A tyrosine sits on a strand of our target, within a site otherwise built largely from helices and dotted with acidic side chains. The target is a RelE/ParE family toxin from a type II toxin-antitoxin system of Pantoea, and our binder is a helical minibinder of 71 residues. Every structure and outcome here is a computed prediction, with nothing measured in an assay.

The target sequence: MAVRVFIEKGYNKDRKKSQITDTQLYLLAEDVIANPHRGALGGGVYKRRIELSSGTSGGARTVIFYHHDDNVFYYDGWEKNQVGQSGQEIPPDLLSAYKIQSKVYKNQTVKQRTIDIKSKDLVEIILTKPENTDG

The starting binder, our first working design: MEEKLEKLLEFARKYGKFRIDAYKVLKRLEEENEENEILLEIIKELKDVLMKMAARIYKMVEEYLEEEEEE

Here is the predicted structure of the unmutated complex.
């Protein structure tokens, strides 16, 4: 059973700034599939923790879309120590936006997914070998 | 109908990206202007508009998905 992991382009930029690796995201995606109750916010939306190599207290948080179909989408994230009082919970309007986006990605056709990858609105993580890509 | 659904889904994806990007900009502007009550009120109003539009787009997506299932 092969997991396919996709990253929305805005979060891909953010996670690279936080030095979050492809390997970390792939392994967390496998954990989401194995433990779908952890961090579930409803509507296929999950909030999960990621450890940072910087040693930042509390690590980072990421918003994941998953609908039990072996596709895992990373949509957003932030470092815990960079958020104040407003970042303790996802605001209701933002959670609503995530749930809408989760449905949008759930309903993507193969054609739409391919277009997003070609345009780099989505990036797919492929962990086949360190020096090669299936590309 | 399928072409209209495809375009609506594409729009919903792009609006969601726009809204998240706007939220991040507005959050940074709030942090940079914490002593400016007038600007903070304007930012609050912008965030409210973004939320209302999200609800409206969500309803449109649901309506189109229901129509597709009927066909």
């Amino acid at each position: 059973m092969a997991v396919r992991v996709f990253i929305e382009k805005g979060y891909n930029k953010d996670r690279k700034k936080s030095q979050i690796t492809d390997t970390q995201l792939y392994l967390l995606a496998e954990d989401v599939i194995a433990n779908p109750h952890r961090g579930a916010l409803g509507g296929g939306v999950y909030k999960r923790r990621i450890e940072l190599s910087s040693g930042t207290s509390g690590g980072a948080r990421t918003v994941i879309f998953y609908h039990h179909d072996d596709n895992v989408f990373y949509y957003d994230g932030w470092e815990k120590n960079q958020v104040g009082q407003s970042g303790q919970e996802i605001p209701p309007d933002l959670l609503s936006a995530y749930k809408i986006q989760s449905k949008v990605y759930k309903n993507q056709t193969v054609k739409q997914r391919t277009i997003d990858i070609k345009s780099k609105d989505l990036v797919e993580i492929i962990l086949t070998k360190p020096e090669n890509t299936d590309g | 109908m399928e072409e209209k659904l495809e375009k609506l889904l594409e729009f919903a994806r792009k609006y969601g990206k726009f809204r998240i990007d706007a939220y991040k900009v507005l959050k940074r502007l709030e942090e940079e202007n914490e002593e400016n009550e007038i600007l903070l009120e304007i930012i609050k109003e912008l965030k409210d508009v973004l939320m209302k539009m999200a609800a409206r787009i969500y309803k449109m997506v649901e309506e189109y998905l229901e129509e597709e299932e009927e066909e």

## Design 1: A54Q

We begin on the binder's second helix, where Ala54 only grazes the target's Ile100. Compared with the starting binder, A54Q is predicted to enhance affinity. The glutamine lies against the target's Ala97 and Ile100 and hydrogen-bonds to the Ala97 backbone, probably filling space that alanine leaves open. We keep it.

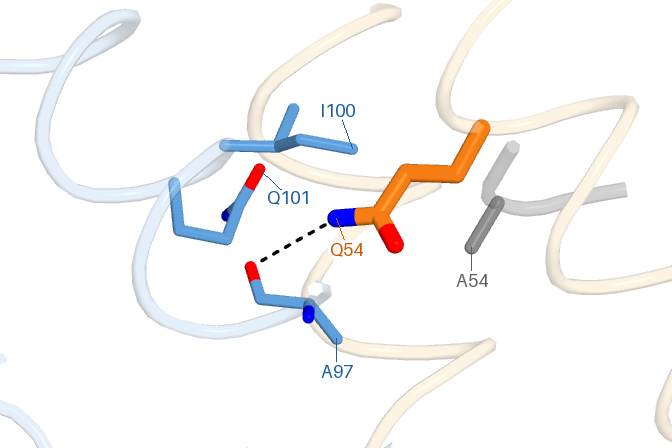
A54Q, with the old side chain gray, the new one orange, and target residues Ala97, Ile100 and Gln101 blue. Each close-up shows one of several predicted models, with close polar atoms joined by dashes; the text goes by what most predictions agree on, which may be fewer bonds.

## Design 2: E10D, R13A, I20E

On the binder's first helix, Glu10 brushes the target's Gln112. Arg13 contacts the target's Gln101 and Tyr105 and forms salt bridges with Asp116 and Asp121, while Ile20 nestles among the target's Tyr75, Leu94, Ala97 and Tyr98.

This variant brings a large predicted loss of affinity, and we drop it. The binder can no longer be placed reliably. Removing salt bridges and pushing a charge into a hydrophobic patch are both plausible causes.

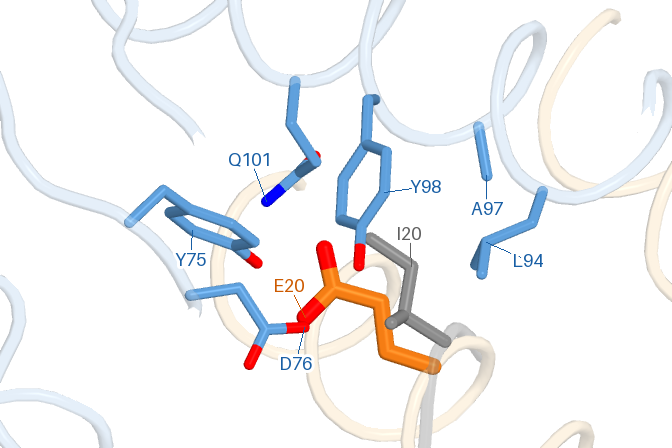
I20E laid onto the earlier pose, among target residues including Tyr75, Leu94 and Tyr98.

## Design 3: E2Q, I20V, Q54L

The binder's Glu2 pairs with the target's Lys111, Ile20 occupies that hydrophobic patch, and Gln54 holds its hydrogen bond. Given these substitutions, we would expect diminished binding, so the working design stands.

Gln2 finds no lasting partner, Val20 falls short of the target's Ala97, and Leu54 keeps the packing without the hydrogen bond. Any of these losses could contribute.

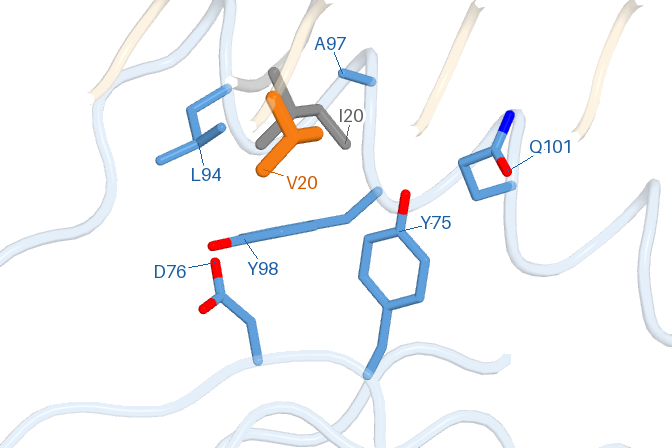
I20V, with target residues including Tyr75, Leu94, Ala97 and Tyr98.

## Design 4: L65K

Late in the second helix, Leu65 rests against the target's Asn107. The L65K variant shows essentially unchanged predicted binding, and is not kept. The lysine makes no steady contact. A new salt bridge from the binder's Lys47 to the target's Asp93 may offset losses elsewhere, including the hydrogen bond from the binder's Gln54.

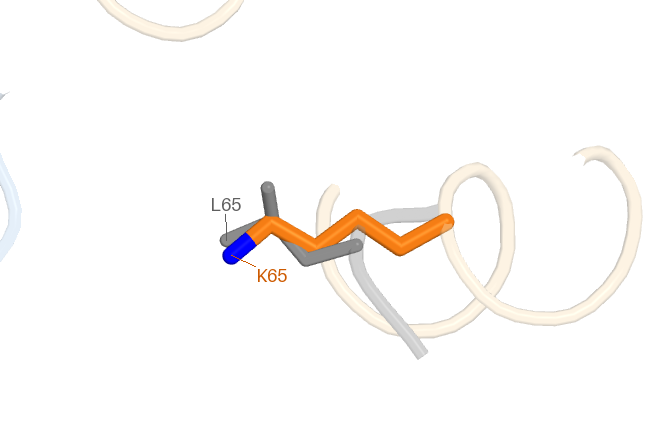
L65K, with the old binder laid onto the new pose and no target residue close enough to draw.

## Design 5: M1S

The binder's first residue, Met1, has no regular contact with the target. The prediction says M1S strengthens the interface, and we carry it forward. Serine has no partner either. The binder's Ala12 now meets the target's Val104, but the contacts offer no clear explanation.

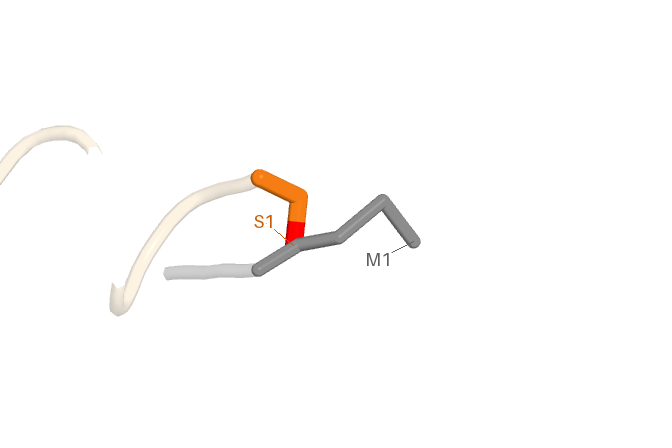
M1S, with the old binder laid onto the new pose and no target residue nearby.

## Design 6: L9F, K24L, Y58S

Here the binder's Leu9 touches the target's Asn107, and Lys24 pairs with the target's Asp76. Tyr58 spreads over the target's Ile100, Lys103 and Val104 and hydrogen-bonds to Asn107.

Incorporating all three substitutions is expected to reduce affinity sharply, so we leave them behind. No dependable binding arrangement emerges. The lost charge, the lost aromatic surface or crowding at position 9 could each be responsible.

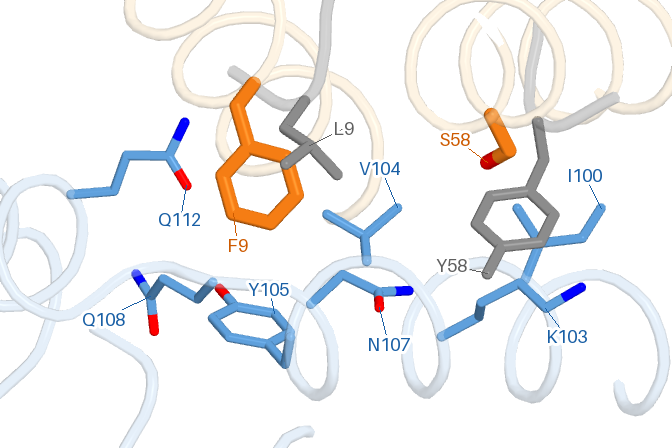
Y58S and L9F, with target residues including Ile100, Lys103, Val104 and Asn107.

## Design 7: E31T

The binder's Glu31 just reaches the target's Ser86. Against the working design, E31T is predicted to enhance affinity, and it stays. Threonine makes no persistent contact, and the binder's Glu10 now sits near the target's Asp116 and Asp121, where like charges should repel. These contacts do not explain the gain.

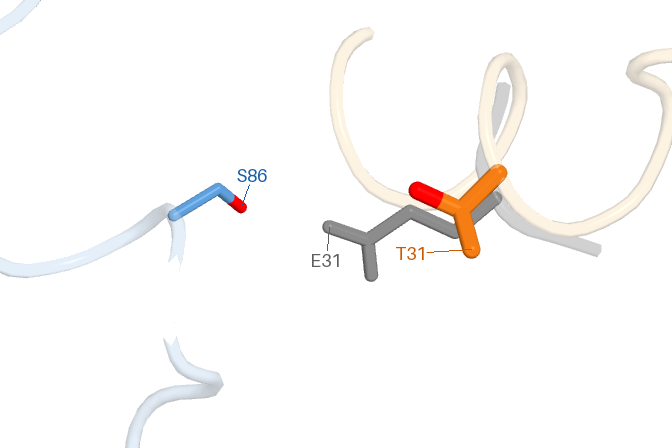
E31T, with the target's Ser86.

## Design 8: K17R, R19Y, Y58D

The binder's Lys17 pairs with the target's Glu8. Arg19 bonds to the target's Asp93 and Ser96 and leans on Ala97, while Tyr58 still covers the surface around the target's Ile100 and Lys103. This variant gives a predicted affinity gain and becomes the working design.

Arg17 keeps the salt bridge, reaches the target's Gly10 and hydrogen-bonds to the backbone of Tyr75, our strand tyrosine. Tyr19 retains only the Ala97 contact. Asp58 still touches Ile100 and forms a salt bridge with Lys103. Better charge matching and a closer hold on the strand may both help, though we cannot separate them.

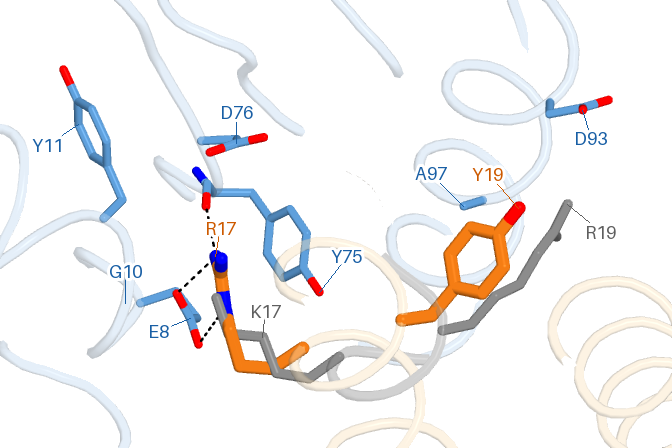
K17R and R19Y, with target residues including Glu8, Gly10, Tyr75 and Ala97.

## Design 9: A12P

The binder's Ala12 hydrogen-bonds through its backbone to the target's Gln101. Given A12P, we would expect greatly diminished binding, so alanine stays. The bond survives, but the binder's Arg13 loses the target's Asp121. Proline lacks the amide hydrogen that a helix relies on, and probably distorts this closely fitted stretch.

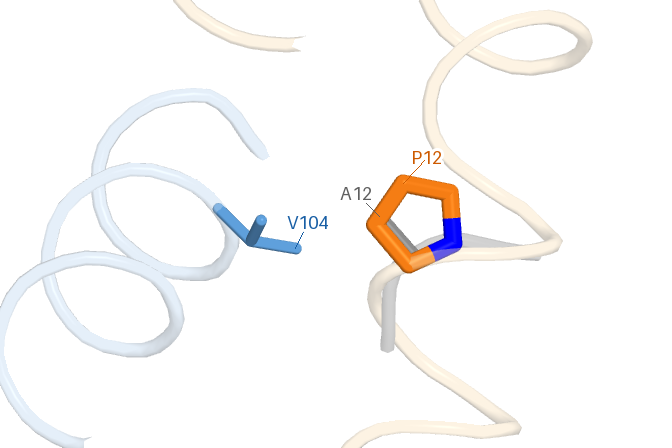
A12P, with the target's Val104.

## Design 10: M51N, Q54F, Y64L

On the second helix, Met51 lies against the target's Asp93, Gln54 against its Ala97 and Ile100, and Tyr64 has no steady partner. The variant shows improved predicted binding, and we adopt all three substitutions.

Asn51 hydrogen-bonds to Asp93, Phe54 extends the packing to the target's Gln101, and Leu64 remains uninvolved. The binder's Tyr23 also gains a hydrogen bond to Asp93, and its Lys24 a salt bridge to the target's Asp14. Polar partners for the aspartate and a broad ring against the helix plausibly share the credit.

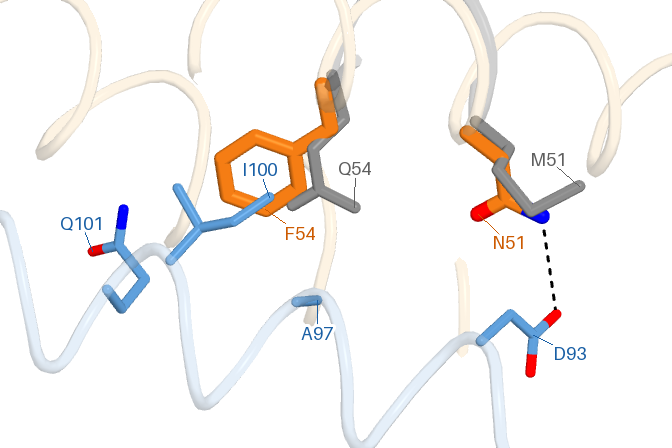
Q54F and M51N, with the target's Asp93, Ala97, Ile100 and Gln101.

## Design 11: N51M, F54A, D58Y

These substitutions restore three starting residues, replacing Asn51 at the target's Asp93, Phe54 along its helix and Asp58 at its Lys103. The prediction says they weaken the interface badly, and we discard them.

Met51 now touches the target's Ser96, Ala54 hardly reaches Ile100, and Tyr58 recovers its old contacts at the cost of the salt bridge. This suggests that the replaced trio matters, without telling us which member matters most.

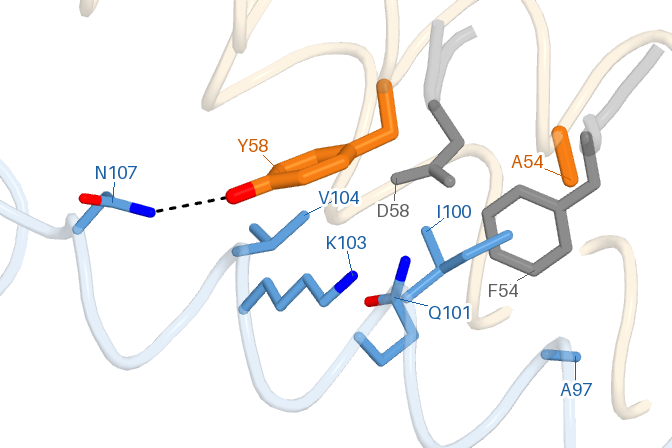
D58Y and F54A, with target residues including Ala97, Ile100, Lys103 and Asn107.

## Design 12: E10D

The binder's Glu10 lies near two target acids, Asp116 and Asp121. Incorporating E10D is predicted to leave affinity about where it is, and we retain glutamate. The shorter aspartate is still close to Asp116, so any repulsion is probably only partly relieved.

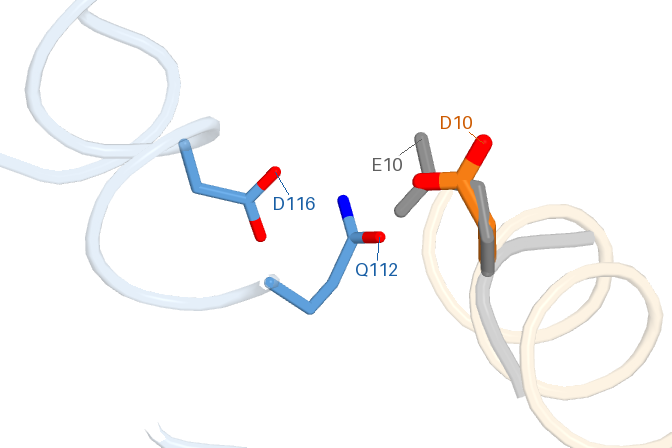
E10D, with the target's Gln112 and Asp116.

## Design 13: T31K

We return to the binder's Thr31, which has no stable target contact. Compared with the working design, T31K is predicted to roughly preserve affinity. Lysine finds no partner either, which may be why so little changes. Threonine stays.

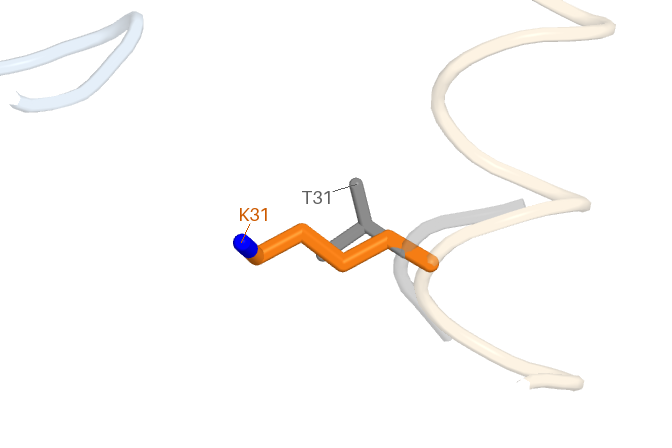
T31K, with no target residue near enough to show.

## Design 14: A12K

Again we replace the binder's Ala12, with its backbone bond to the target's Gln101. The result is a large predicted affinity loss, and we decline it. Lys12 merely skims the target's Ile100 and Gln101, the hydrogen bond disappears, and the binder's Leu9 loses its packing. Like proline, lysine seems ill suited to a tight spot that takes a small, helix-friendly residue.

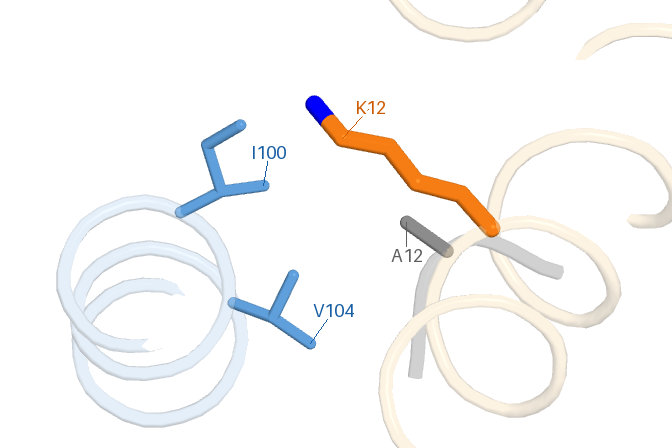
A12K, with the target's Ile100 and Val104.

## Design 15: E6Q, Y23F, D58G

The binder's Glu6 brushes the target's Thr109 and Gln112. Tyr23 sits on the target's Asp93 and Leu94, hydrogen-bonding to the former, and Asp58 engages its Ile100 and Lys103. Given these substitutions, we would expect much weaker binding, so none is kept.

Gln6 touches Thr109 and bonds to the backbone of the target's Asn107. But Phe23 loses the hydrogen bond, and Gly58 gives up the salt bridge and may loosen its helix. Those losses likely outweigh the additions.

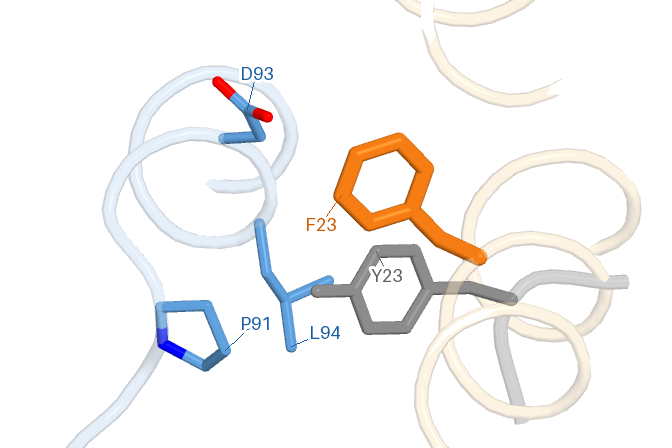
Y23F, with the target's Pro91, Asp93 and Leu94.

## Design 16: Y19R, K24R, K47E

The binder's Tyr19 rests on the target's Ala97, Lys24 bridges its Asp14 and Asp76, and Lys47 grazes its Asp93. This variant shows strongly reduced predicted binding, and we set it aside.

Arg19 adds a bond to the Asp93 backbone, Arg24 keeps Asp76 but trades Asp14 for the target's Trp78, and Glu47 has no lasting contact. The whole binder shifts, so the new contacts may come at the expense of overall fit.

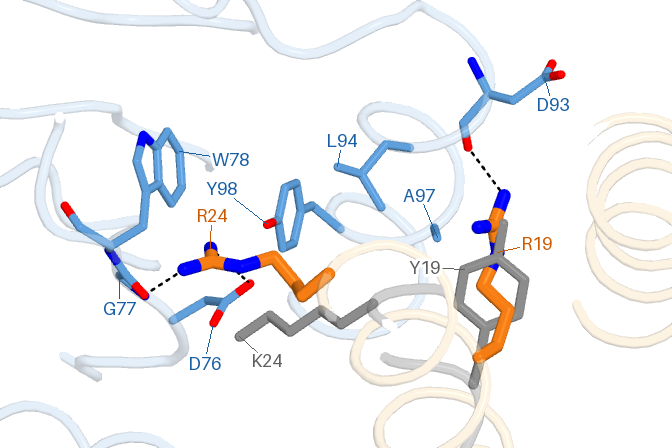
K24R and Y19R, with target residues including Asp76, Trp78, Asp93 and Ala97.

## Design 17: L9H

The binder's Leu9 tucks against the target's Val104 and Asn107. The prediction says L9H weakens the interface considerably, so leucine remains. Histidine keeps Asn107 but exchanges Val104 for the target's Gln112. A polar ring is probably a poor match for valine's nonpolar surface.

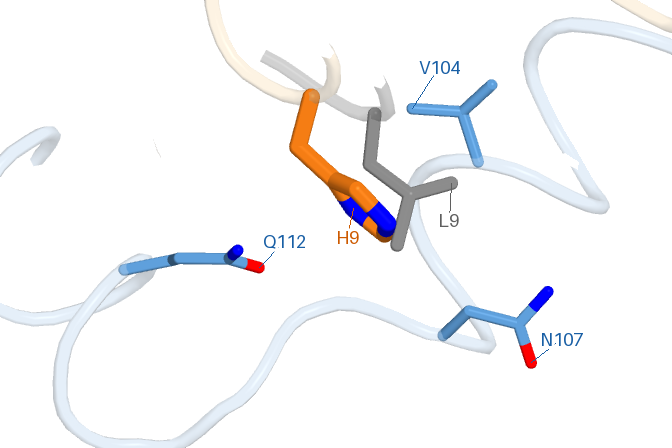
L9H, with the target's Val104, Asn107 and Gln112.

## Design 18: E62D

The binder's Glu62 lies along the target's Lys103 and forms a salt bridge with it. Incorporating E62D is not expected to alter affinity appreciably, and we keep glutamate. Aspartate loses the packing but preserves the bridge, suggesting that charge matters more than length here.

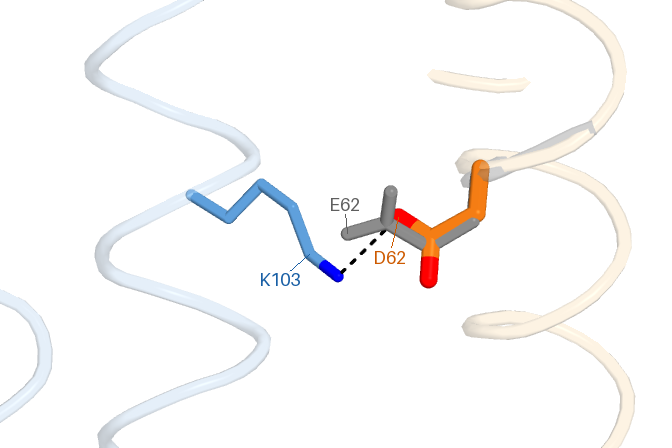
E62D, with the target's Lys103.

## What this target wants

The best overall is design 10, predicted to bind far better than the start. It carries M1S, K17R, R19Y, E31T, M51N, A54F, Y58D and Y64L.

Its sequence: SEEKLEKLLEFARKYGRFYIDAYKVLKRLETENEENEILLEIIKELKDVLNKMFARIDKMVEELLEEEEEE

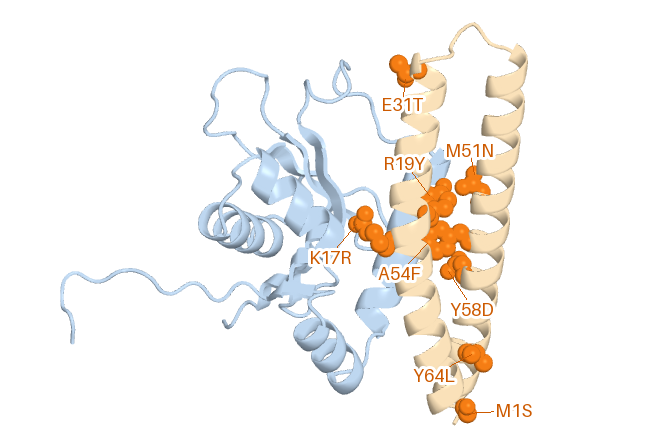
The final complex, with the target pale blue, the binder pale orange and side chains that differ from the start as orange spheres.

The predictions favor nonpolar packing at three places: the binder's Leu9 on the target's Val104, Ile20 on its Tyr75 and Tyr98, and a substantial side chain at position 54 over its Ala97 and Ile100. Glutamine there improves on alanine by itself, while phenylalanine arrives with other substitutions. At binder position 12, they favor a small, helix-friendly alanine.

Around that packing, they favor complementary polar groups. Positive binder residues face target acids: Arg13 at Asp116 and Asp121, Arg17 at Glu8, and Lys24 at Asp14 and Asp76. The binder's Tyr23 and Asn51 donate hydrogen bonds to the target's Asp93, and acids at positions 58 and 62 meet its Lys103. Most of these preferences, like that for Ile20, come from grouped substitutions, so their individual weights are uncertain.

The predictions argue most directly against proline or lysine at binder position 12 and histidine at 9. More tentatively, they disfavor putting a charge at 20, removing one at 13 or 24, and shrinking the side chains at 54 and 58 until they no longer reach the target's helix.